Student: The target is a DUF2849 domain-containing protein from Alphaproteobacteria.

Target sequence: MKILTANRLTDGEAVWFSTDHRWIESIEGSEIAADKAAEERLEAIGKAALDNNQVVDVNLIDIQLVDGEIRPLRLREQIRAAGPSNRTDLGKQARPEVSRAA

Starting minibinder: SSSVEKIFKLALLIIRRLERLLKEPVPKEEVEYMIDLALSLIEKMRFEARKSGDPEVIAEAARMEAEMYELIAKVRAKNQ

Co-folded model of the target and the binder:
Amino acid sequence: MKILTANRLTDGEAVWFSTDHRWIESIEGSEIAADKAAEERLEAIGKAALDNNQVVDVNLIDIQLVDGEIRPLRLREQIRAAGPSNRTDLGKQARPEVSRAA
Amino acid sequence: SSSVEKIFKLALLIIRRLERLLKEPVPKEEVEYMIDLALSLIEKMRFEARKSGDPEVIAEAARMEAEMYELIAKVRAKNQ
């Protein structure tokens, strides 16, 4: 299974392509490609977004479902999904539901 | 154009993040994806600057590209 990820051109934030056809800052809600045709569609969406200067560093990444949650197979993508963010107030580590004393 | 302006702003942000990687201990995986992001931005910046046809934009993009490559080299050397 694969999902589409990139970095948003305007602020460099890690983003994922959602089932709502938007680029979102959470890996949750990503559109999952389970076959080759779905992968090719996501690749085309990523290429169009790159060409339209919406994102850079476009990747289709391997994931698995763990208790219904998306977990990237590669450690680098797990770390990227957890943060860090360019914005401390809107970053993945600064989200209200997941707070931690620094 | 506004696309080039966005790219230059992001390049400055990435430069600051690469500088932080030289000063602070970070996981190697963070180093890896930051380098990939920087390389992808260099490609986009080079393309958009040339597309603009503006000599001052092309020259500025070349200076930022050189600075980014120097930082990438330092980050790689620190993390060998």
């Amino acid at each position: 299974m694969k999902i589409l990820t990139a970095n948003r051109l305007t602020d460099g934030e890690a983003v994922w392509f959602s089932t709502d056809h938007r680029w979102i800052e959470s890996i949750e809600g990503s559109e999952i490609a389970a076959d080759k045709a779905a992968e090719e569609r996501l690749e085309a969406i990523g290429k169009a977004a790159l060409d339209n200067n919406q994102v850079v560093d476009v990747n289709l990444i391997d994931i698995q479902l763990v208790d219904g949650e998306i977990r990237p197979l590669r450690l680098r993508e797990q770390i990227r999904a957890a943060g860090p963010s360019n914005r401390t107030d809107l970053g993945k580590q600064a989200r209200p539901e997941v707070s931690r004393a620094a | 154009s506004s696309s080039v302006e966005k790219i230059f702003k992001l390049a400055l942000l990435i430069i600051r993040r690469l500088e932080r990687l030289l000063k602070e201990p970070v996981p190697k995986e963070e180093v890896e994806y930051m380098i990939d992001l920087a390389l992808s931005l260099i490609e986009k910046m080079r393309f958009e600057a040339r597309k603009s046809g503006d000599p001052e934009v092309i020259a500025e993009a070349a200076r930022m590209e050189a600075e980014m490559y120097e930082l990438i080299a330092k980050v790689r050397a620190k993390n060998q």

Tutor: All structures and effects on binding here are a model's predictions, plausible but not measured.

Student: What does S3D/I7A/N79Y do to the binder?

Tutor: It makes a far poorer predicted binder. In helix 1, Ser3 hydrogen-bonds to target Asn53 and Ile7 rests against target Leu9, while Asn79 in helix 3 has no lasting contact. The mutant cannot be placed reliably. Alanine may be too small to cover that leucine, though the mutations are not separated.

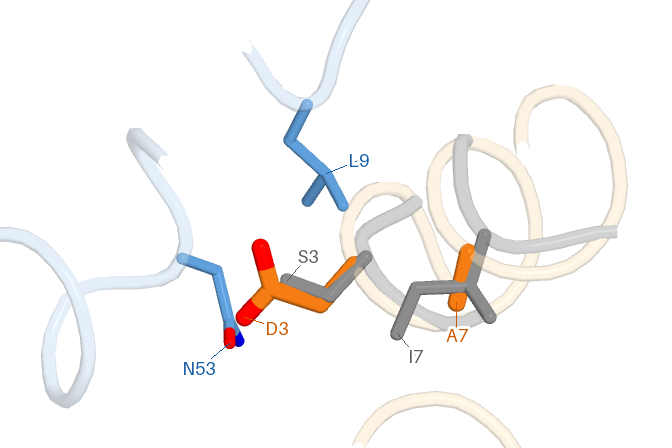
S3D and I7A overlaid on the parent's pose, with old side chains gray, new ones orange, and target Leu9 and Asn53 blue. Here and below, any dashes link polar atoms that lie close in one sampled model; the description keeps to bonds found in a majority of the models.

Student: How about L13R/P27I/L37V?

Tutor: That comes out ahead in the prediction and becomes the parent. Leu13 and the loop residue Pro27 only graze target Asp11 and Ile79, respectively, whereas Arg13 and Ile27 settle against them. In helix 2, Val37 keeps leucine's contact with target Asn7 and adds target Asp57. Complementary charge and hydrophobic packing may outweigh the contacts lost with target Thr10, Gly12 and Val56.

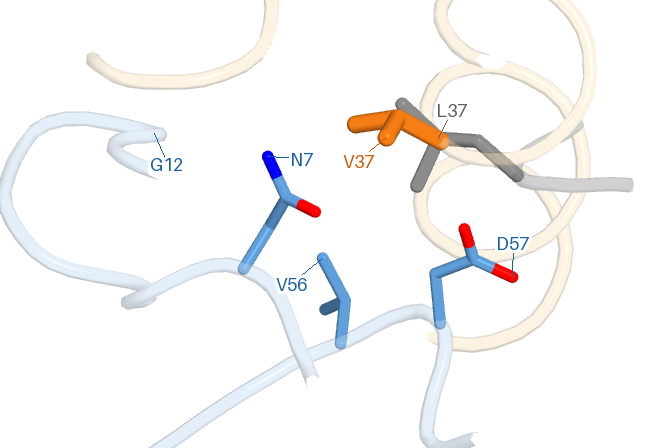
L37V beside target Asn7, Gly12, Val56 and Asp57.

Student: And R13D/S40Y/K44H?

Tutor: It is predicted to bind far worse, with no dependable pose. In the parent, Ser40 and Lys44 of helix 2 hydrogen-bond to the target backbone at Asp57 and Leu50, respectively. Tyrosine may crowd the first site and histidine fall short of the second, while Asp13 could repel target Asp11.

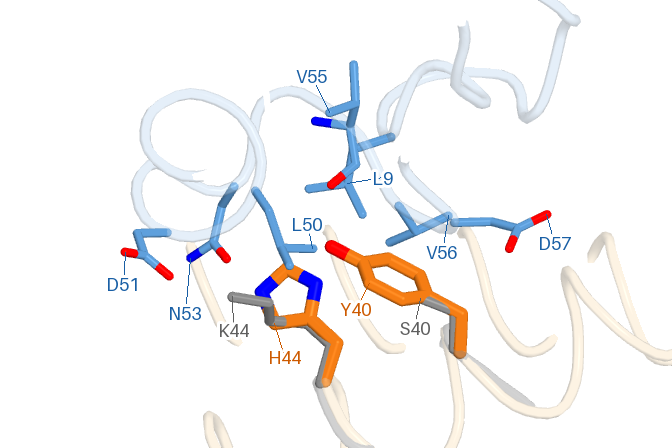
K44H and S40Y overlaid on the parent's pose, near target Leu50, Asn53 and Asp57.

Student: What happens with Y33R/E67P?

Tutor: The design falls far behind in the prediction. Tyr33 in helix 2 lies against target Arg80, where another arginine could be repelled. Glu67 has no stable target contact, but proline could disrupt helix 3. The mutant's placement is uncertain, so both explanations are inferences.

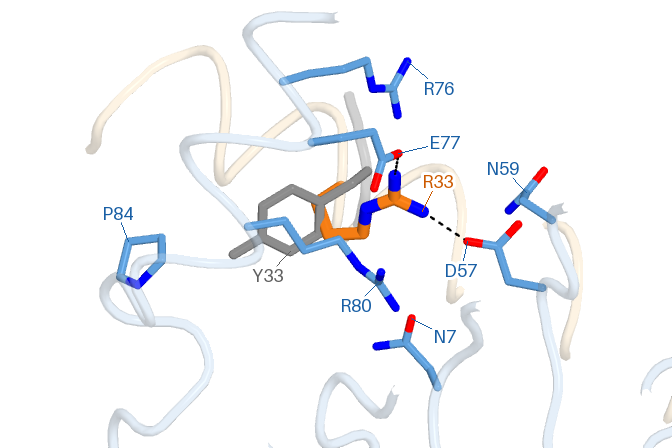
Y33R with target Arg76, Glu77 and Arg80.

Student: What about L10K/D36N?

Tutor: Predicted binding is much worse, and no trustworthy pose emerges. The parent's Leu10 sits against target Leu9, and its Asp36 forms a salt bridge with target Arg76. Lysine brings charge to a hydrophobic contact, and asparagine removes it from an ion pair. Either could be costly.

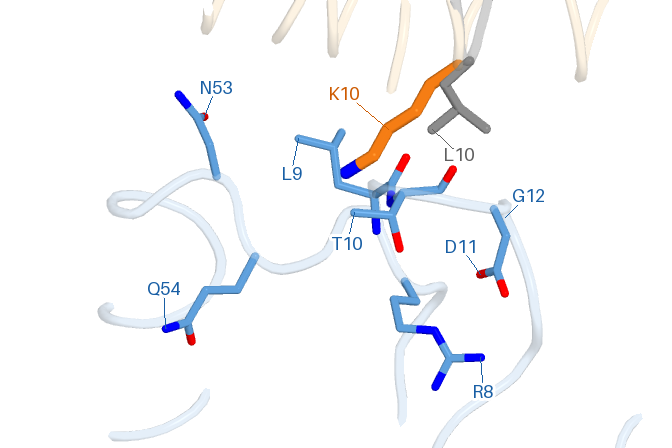
L10K overlaid on the parent's pose, near target Leu9 and Gly12.

Student: How does L10Y/E30L/S40A fare?

Tutor: It is a much poorer predicted binder, without a settled pose. Tyrosine may be too bulky beside target Leu9, and Ala40 lacks the hydroxyl that can bond to the backbone of target Asp57. The binder's Glu30 only brushes target Pro84, so it has less contact to lose.

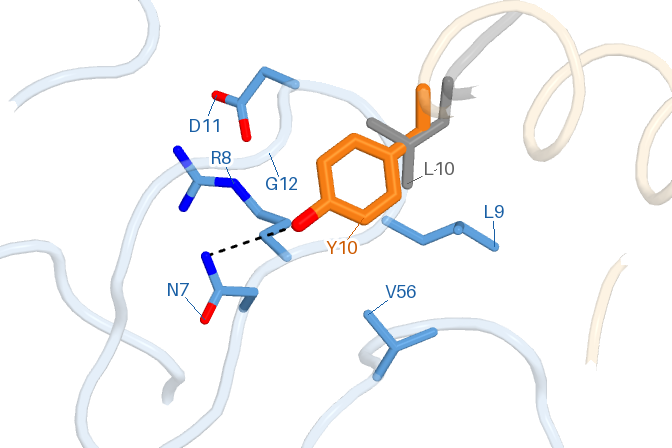
L10Y among target Asn7, Leu9, Gly12 and Val56.

Student: And R16K/E29N/E30K?

Tutor: This comes out far behind in the prediction. Glu29, early in helix 2, nestles against target Leu75, Arg76 and Ile79, while binder positions 16 and 30 make little or no contact. The mutant has no reliable placement. Shortening residue 29, or making this stretch more positive near a target arginine, may be responsible.

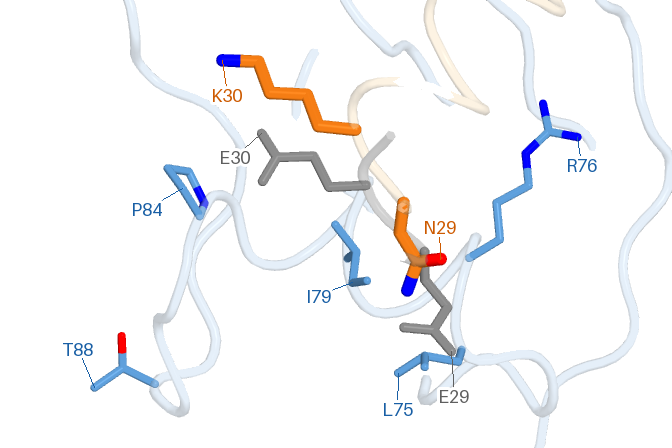
E29N and E30K with target Leu75, Arg76, Ile79 and Pro84.

Student: What does R16S/E32K give?

Tutor: A far poorer predicted binder, with an uncertain pose. The contacts explain little: Arg16 has no steady target partner, and Glu32 only skims target Arg76. Reversing a charge near that arginine is one possible cause.

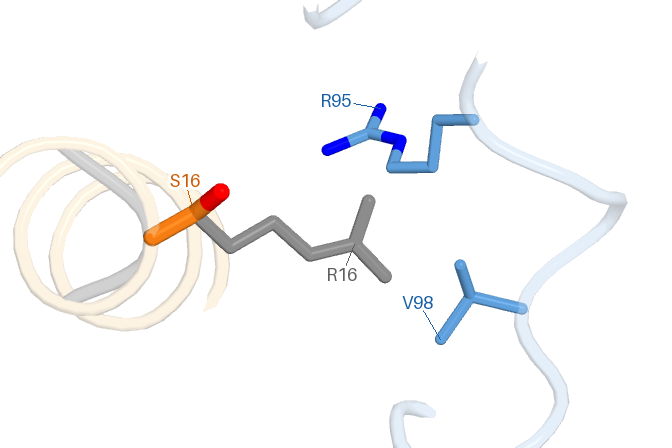
R16S overlaid on the parent's pose, with target Arg95 and Val98.

Student: How about D36E/K44Y?

Tutor: It is predicted to bind much worse and finds no convincing pose. Glutamate keeps Asp36's charge, but its extra length may misalign the salt bridge to target Arg76. Lys44 hydrogen-bonds to both Leu50 and Asn53 of the target, an arrangement that a rigid tyrosine ring probably cannot reproduce.

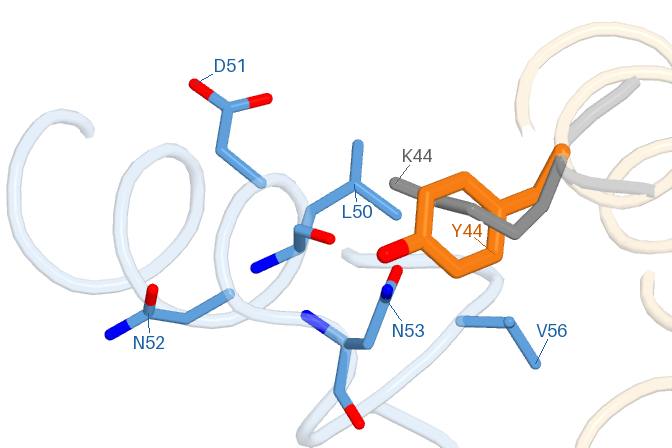
K44Y overlaid on the parent's pose, near target Leu50, Asn53 and Val56.

Student: What happens with S3D/V37L?

Tutor: This is a better predicted binder, and both mutations carry forward. Asp3 keeps serine's hydrogen bond to target Asn53 and also packs against it. The restored Leu37 retains target Asn7 but gives up Asp57, while binder Leu10 and Lys44 regain target Gly12 and Val56. Neither mutation earns sole credit, but S3D now looks less likely to explain the first design's setback.

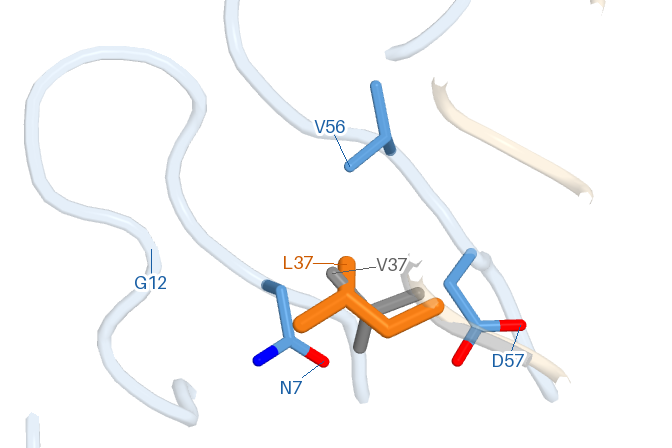
V37L beside target Asn7, Gly12, Val56 and Asp57.

Student: And R13E/E29Y/L37I?

Tutor: The prediction puts it far behind the parent. Tyr29 keeps glutamate's partners and Ile37 adds target Asp57, but Glu13 loses arginine's faint contacts with target Asp11 and Asn86. The binder also shifts, bringing its Asp36 close to target Asp57. Repulsion there may outweigh a new hydrogen bond from binder Arg17 to the target backbone.

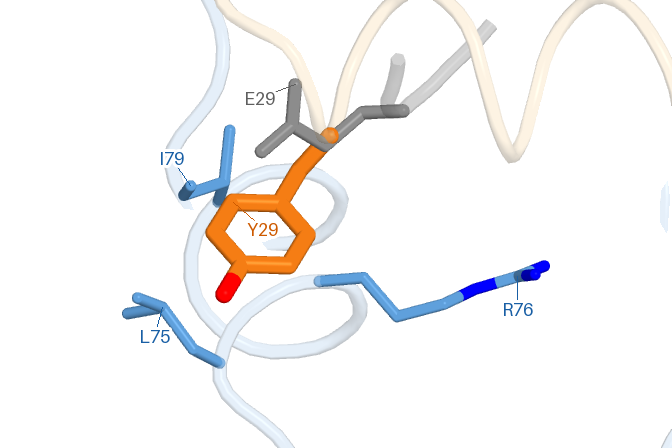
E29Y beside target Leu75, Arg76 and Ile79.

Student: What about I7E/R13K/L37I?

Tutor: It is predicted to bind far worse, and its position is unresolved. Glu7 would put a charge against target Leu9, a plausible penalty. Lys13 preserves the charge near target Asp11, but Ile37 changes the branching beside target Asn7 and could share the blame.

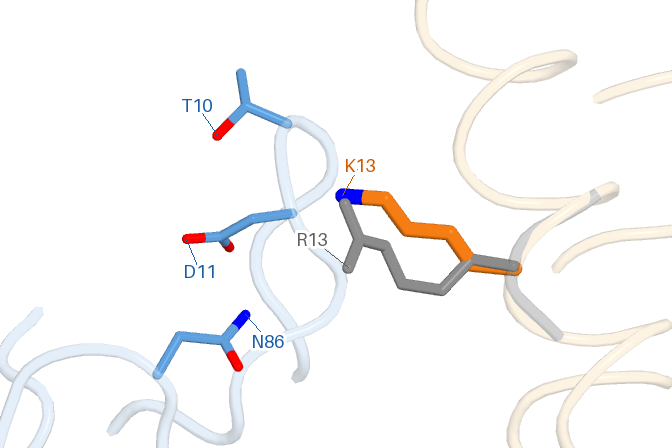
R13K overlaid on the parent's pose, near target Thr10, Asp11 and Asn86.

Student: How does K6R/D36E do?

Tutor: It comes out far behind in the prediction, despite conserving both charges. Lys6 leans on target Thr10, whereas Arg6 only grazes that loop. Glu36 loses aspartate's salt bridge and scarcely meets target Arg76, suggesting that side-chain length matters as well as charge.

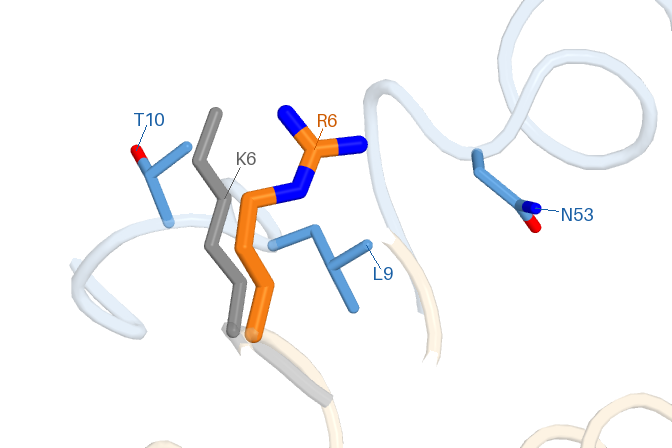
K6R near target Leu9, Thr10 and Asn53.

Student: And D3E/E29A/E48Q?

Tutor: That is a much poorer predicted binder, with no credible pose. Alanine removes most of the side chain lying against target Leu75, Arg76 and Ile79. The parent's Asp3 and Glu48 both hydrogen-bond to target Asn53, so both ends of the interface may suffer.

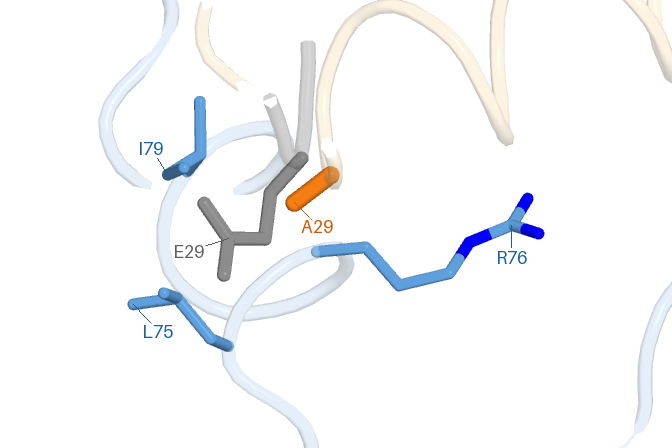
E29A with target Leu75, Arg76 and Ile79.

Student: What does L10M/Y33V do?

Tutor: It is predicted to bind worse. Met10 keeps target Leu9 and Gly12 and adds Asp11, while Val33 keeps target Arg80 and adds Arg76, so the contacts do not explain the decline. Perhaps leucine fits more snugly, or an aromatic ring suits arginine's flat charged group better.

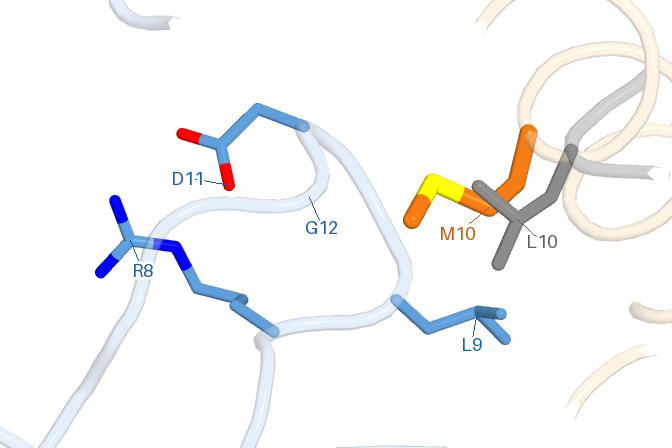
L10M beside target Leu9, Asp11 and Gly12.

Student: How about K6L/R17E?

Tutor: It is predicted to bind better and becomes the parent. Where Lys6 meets target Thr10, Leu6 meets target Leu9, plausibly extending the hydrophobic patch formed by binder Ile7 and Leu10. Further along helix 1, position 17 has no persistent contact before or after, though its charge reversal could contribute.

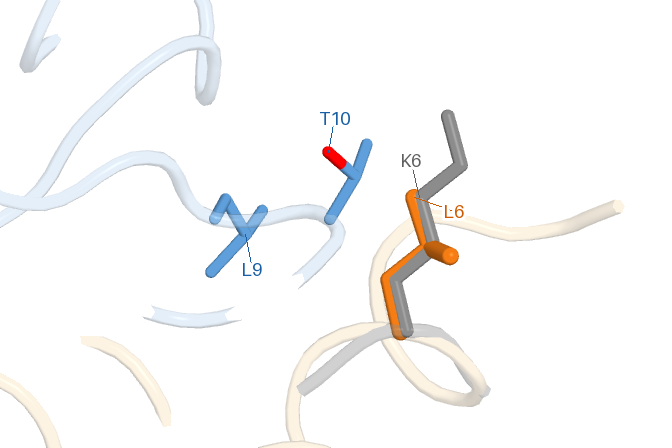
K6L beside target Leu9 and Thr10.

Student: What happens with R13I/E48L/E70D?

Tutor: Predicted binding is far worse. In this parent, Arg13 hydrogen-bonds to the backbone of target Asp11 and forms a salt bridge with target Glu13, while binder Glu48 bonds to target Asn53. The hydrophobic replacements cannot make those bonds, and binder Ile7, Leu10 and Lys44 lose packing too. Position 70 in helix 3 stays off the interface.

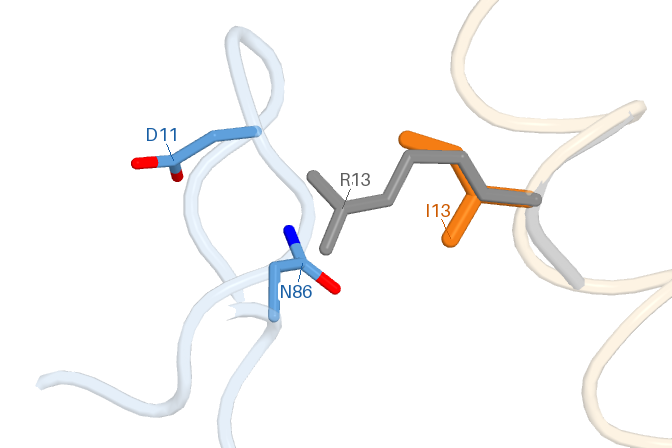
R13I near target Asp11 and Asn86, with the parent overlaid on the new pose.

Student: And A11V/L39K?

Tutor: The design lands far behind in the prediction. Neither position holds a target contact before or after, yet binder Leu6 loses target Leu9. Extra bulk in helix 1 or a new charge in helix 2 may disturb how the binder's own helices fit together.

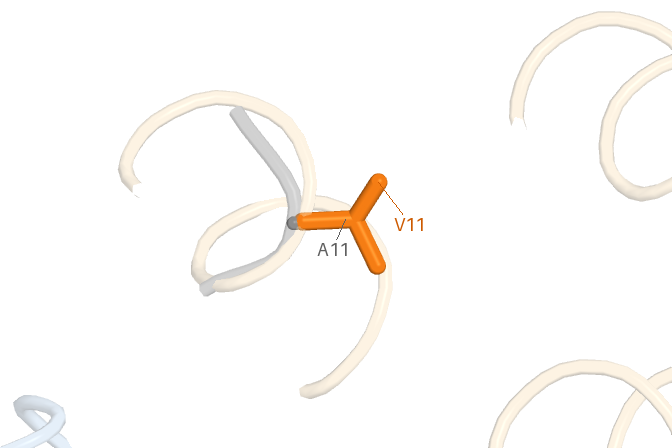
A11V, with no target residue close enough to draw.

Student: What about E60K/M68L/A77I?

Tutor: It comes out ahead in the prediction, and all three mutations stay. They lie in helix 3, without lasting target contacts in either design, so the interface offers no direct explanation. Better internal packing or altered overall charge might help.

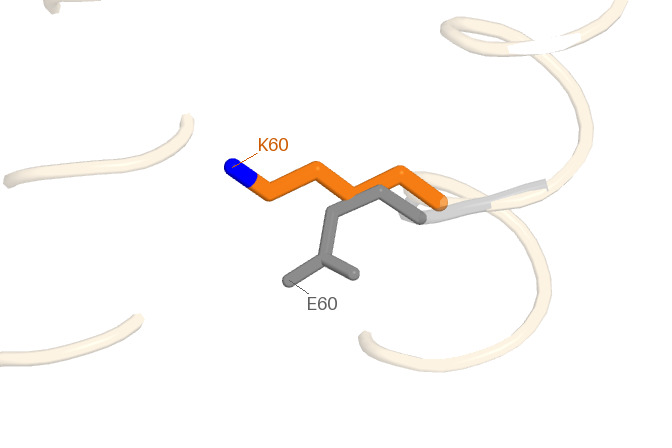
E60K, with no target residue close enough to draw.

Student: Which design is best overall?

Tutor: That last one, carrying S3D/K6L/L13R/R17E/P27I/E60K/M68L/A77I, with position 37 back to leucine. It is a far better predicted binder than the start, and its interface is modelled with confidence.

Final sequence: SSDVELIFKLALRIIRELERLLKEPVIKEEVEYMIDLALSLIEKMRFEARKSGDPEVIAKAARMEAELYELIAKVRIKNQ

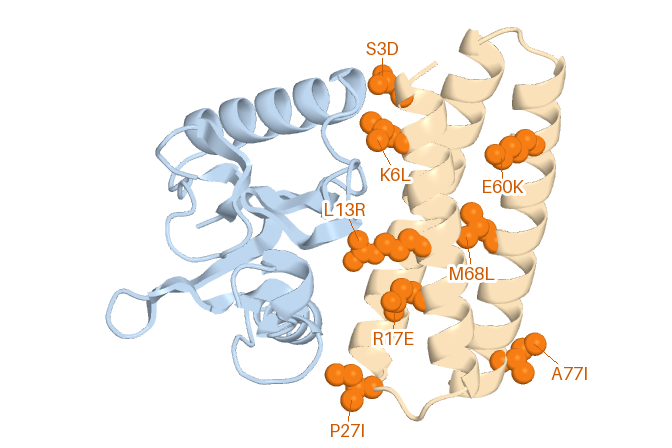
The final complex, with the target pale blue, the binder pale orange and side chains that differ from the start as orange spheres.

Student: So what does this target want from a binder?

Tutor: The mutations come in groups, so individual preferences are inferred. On helix 1, the predictions favor aliphatic Leu6, Ile7 and Leu10 around target Leu9, flanked by Asp3 bonding to target Asn53 and Arg13 reaching target Asp11. In the loop, they favor hydrophobic Ile27 against target Ile79.

On helix 2, they favor Glu29 along target Leu75, Arg76 and Ile79, aromatic Tyr33 on target Arg80, the short acid Asp36 paired with target Arg76, and Leu37 against target Asn7, where valine also seems tolerated. Small Ser40 and long, flexible Lys44 bond to the target backbone, and Lys44 joins Glu48 in holding target Asn53.

The predictions argue against charges at binder positions 7 and 10, positive residues facing the target's arginines, and bulky or nonpolar replacements for the hydrogen-bonding side chains. They also suggest keeping Asp36 short and avoiding mutations that could unsettle the helices, even away from the interface.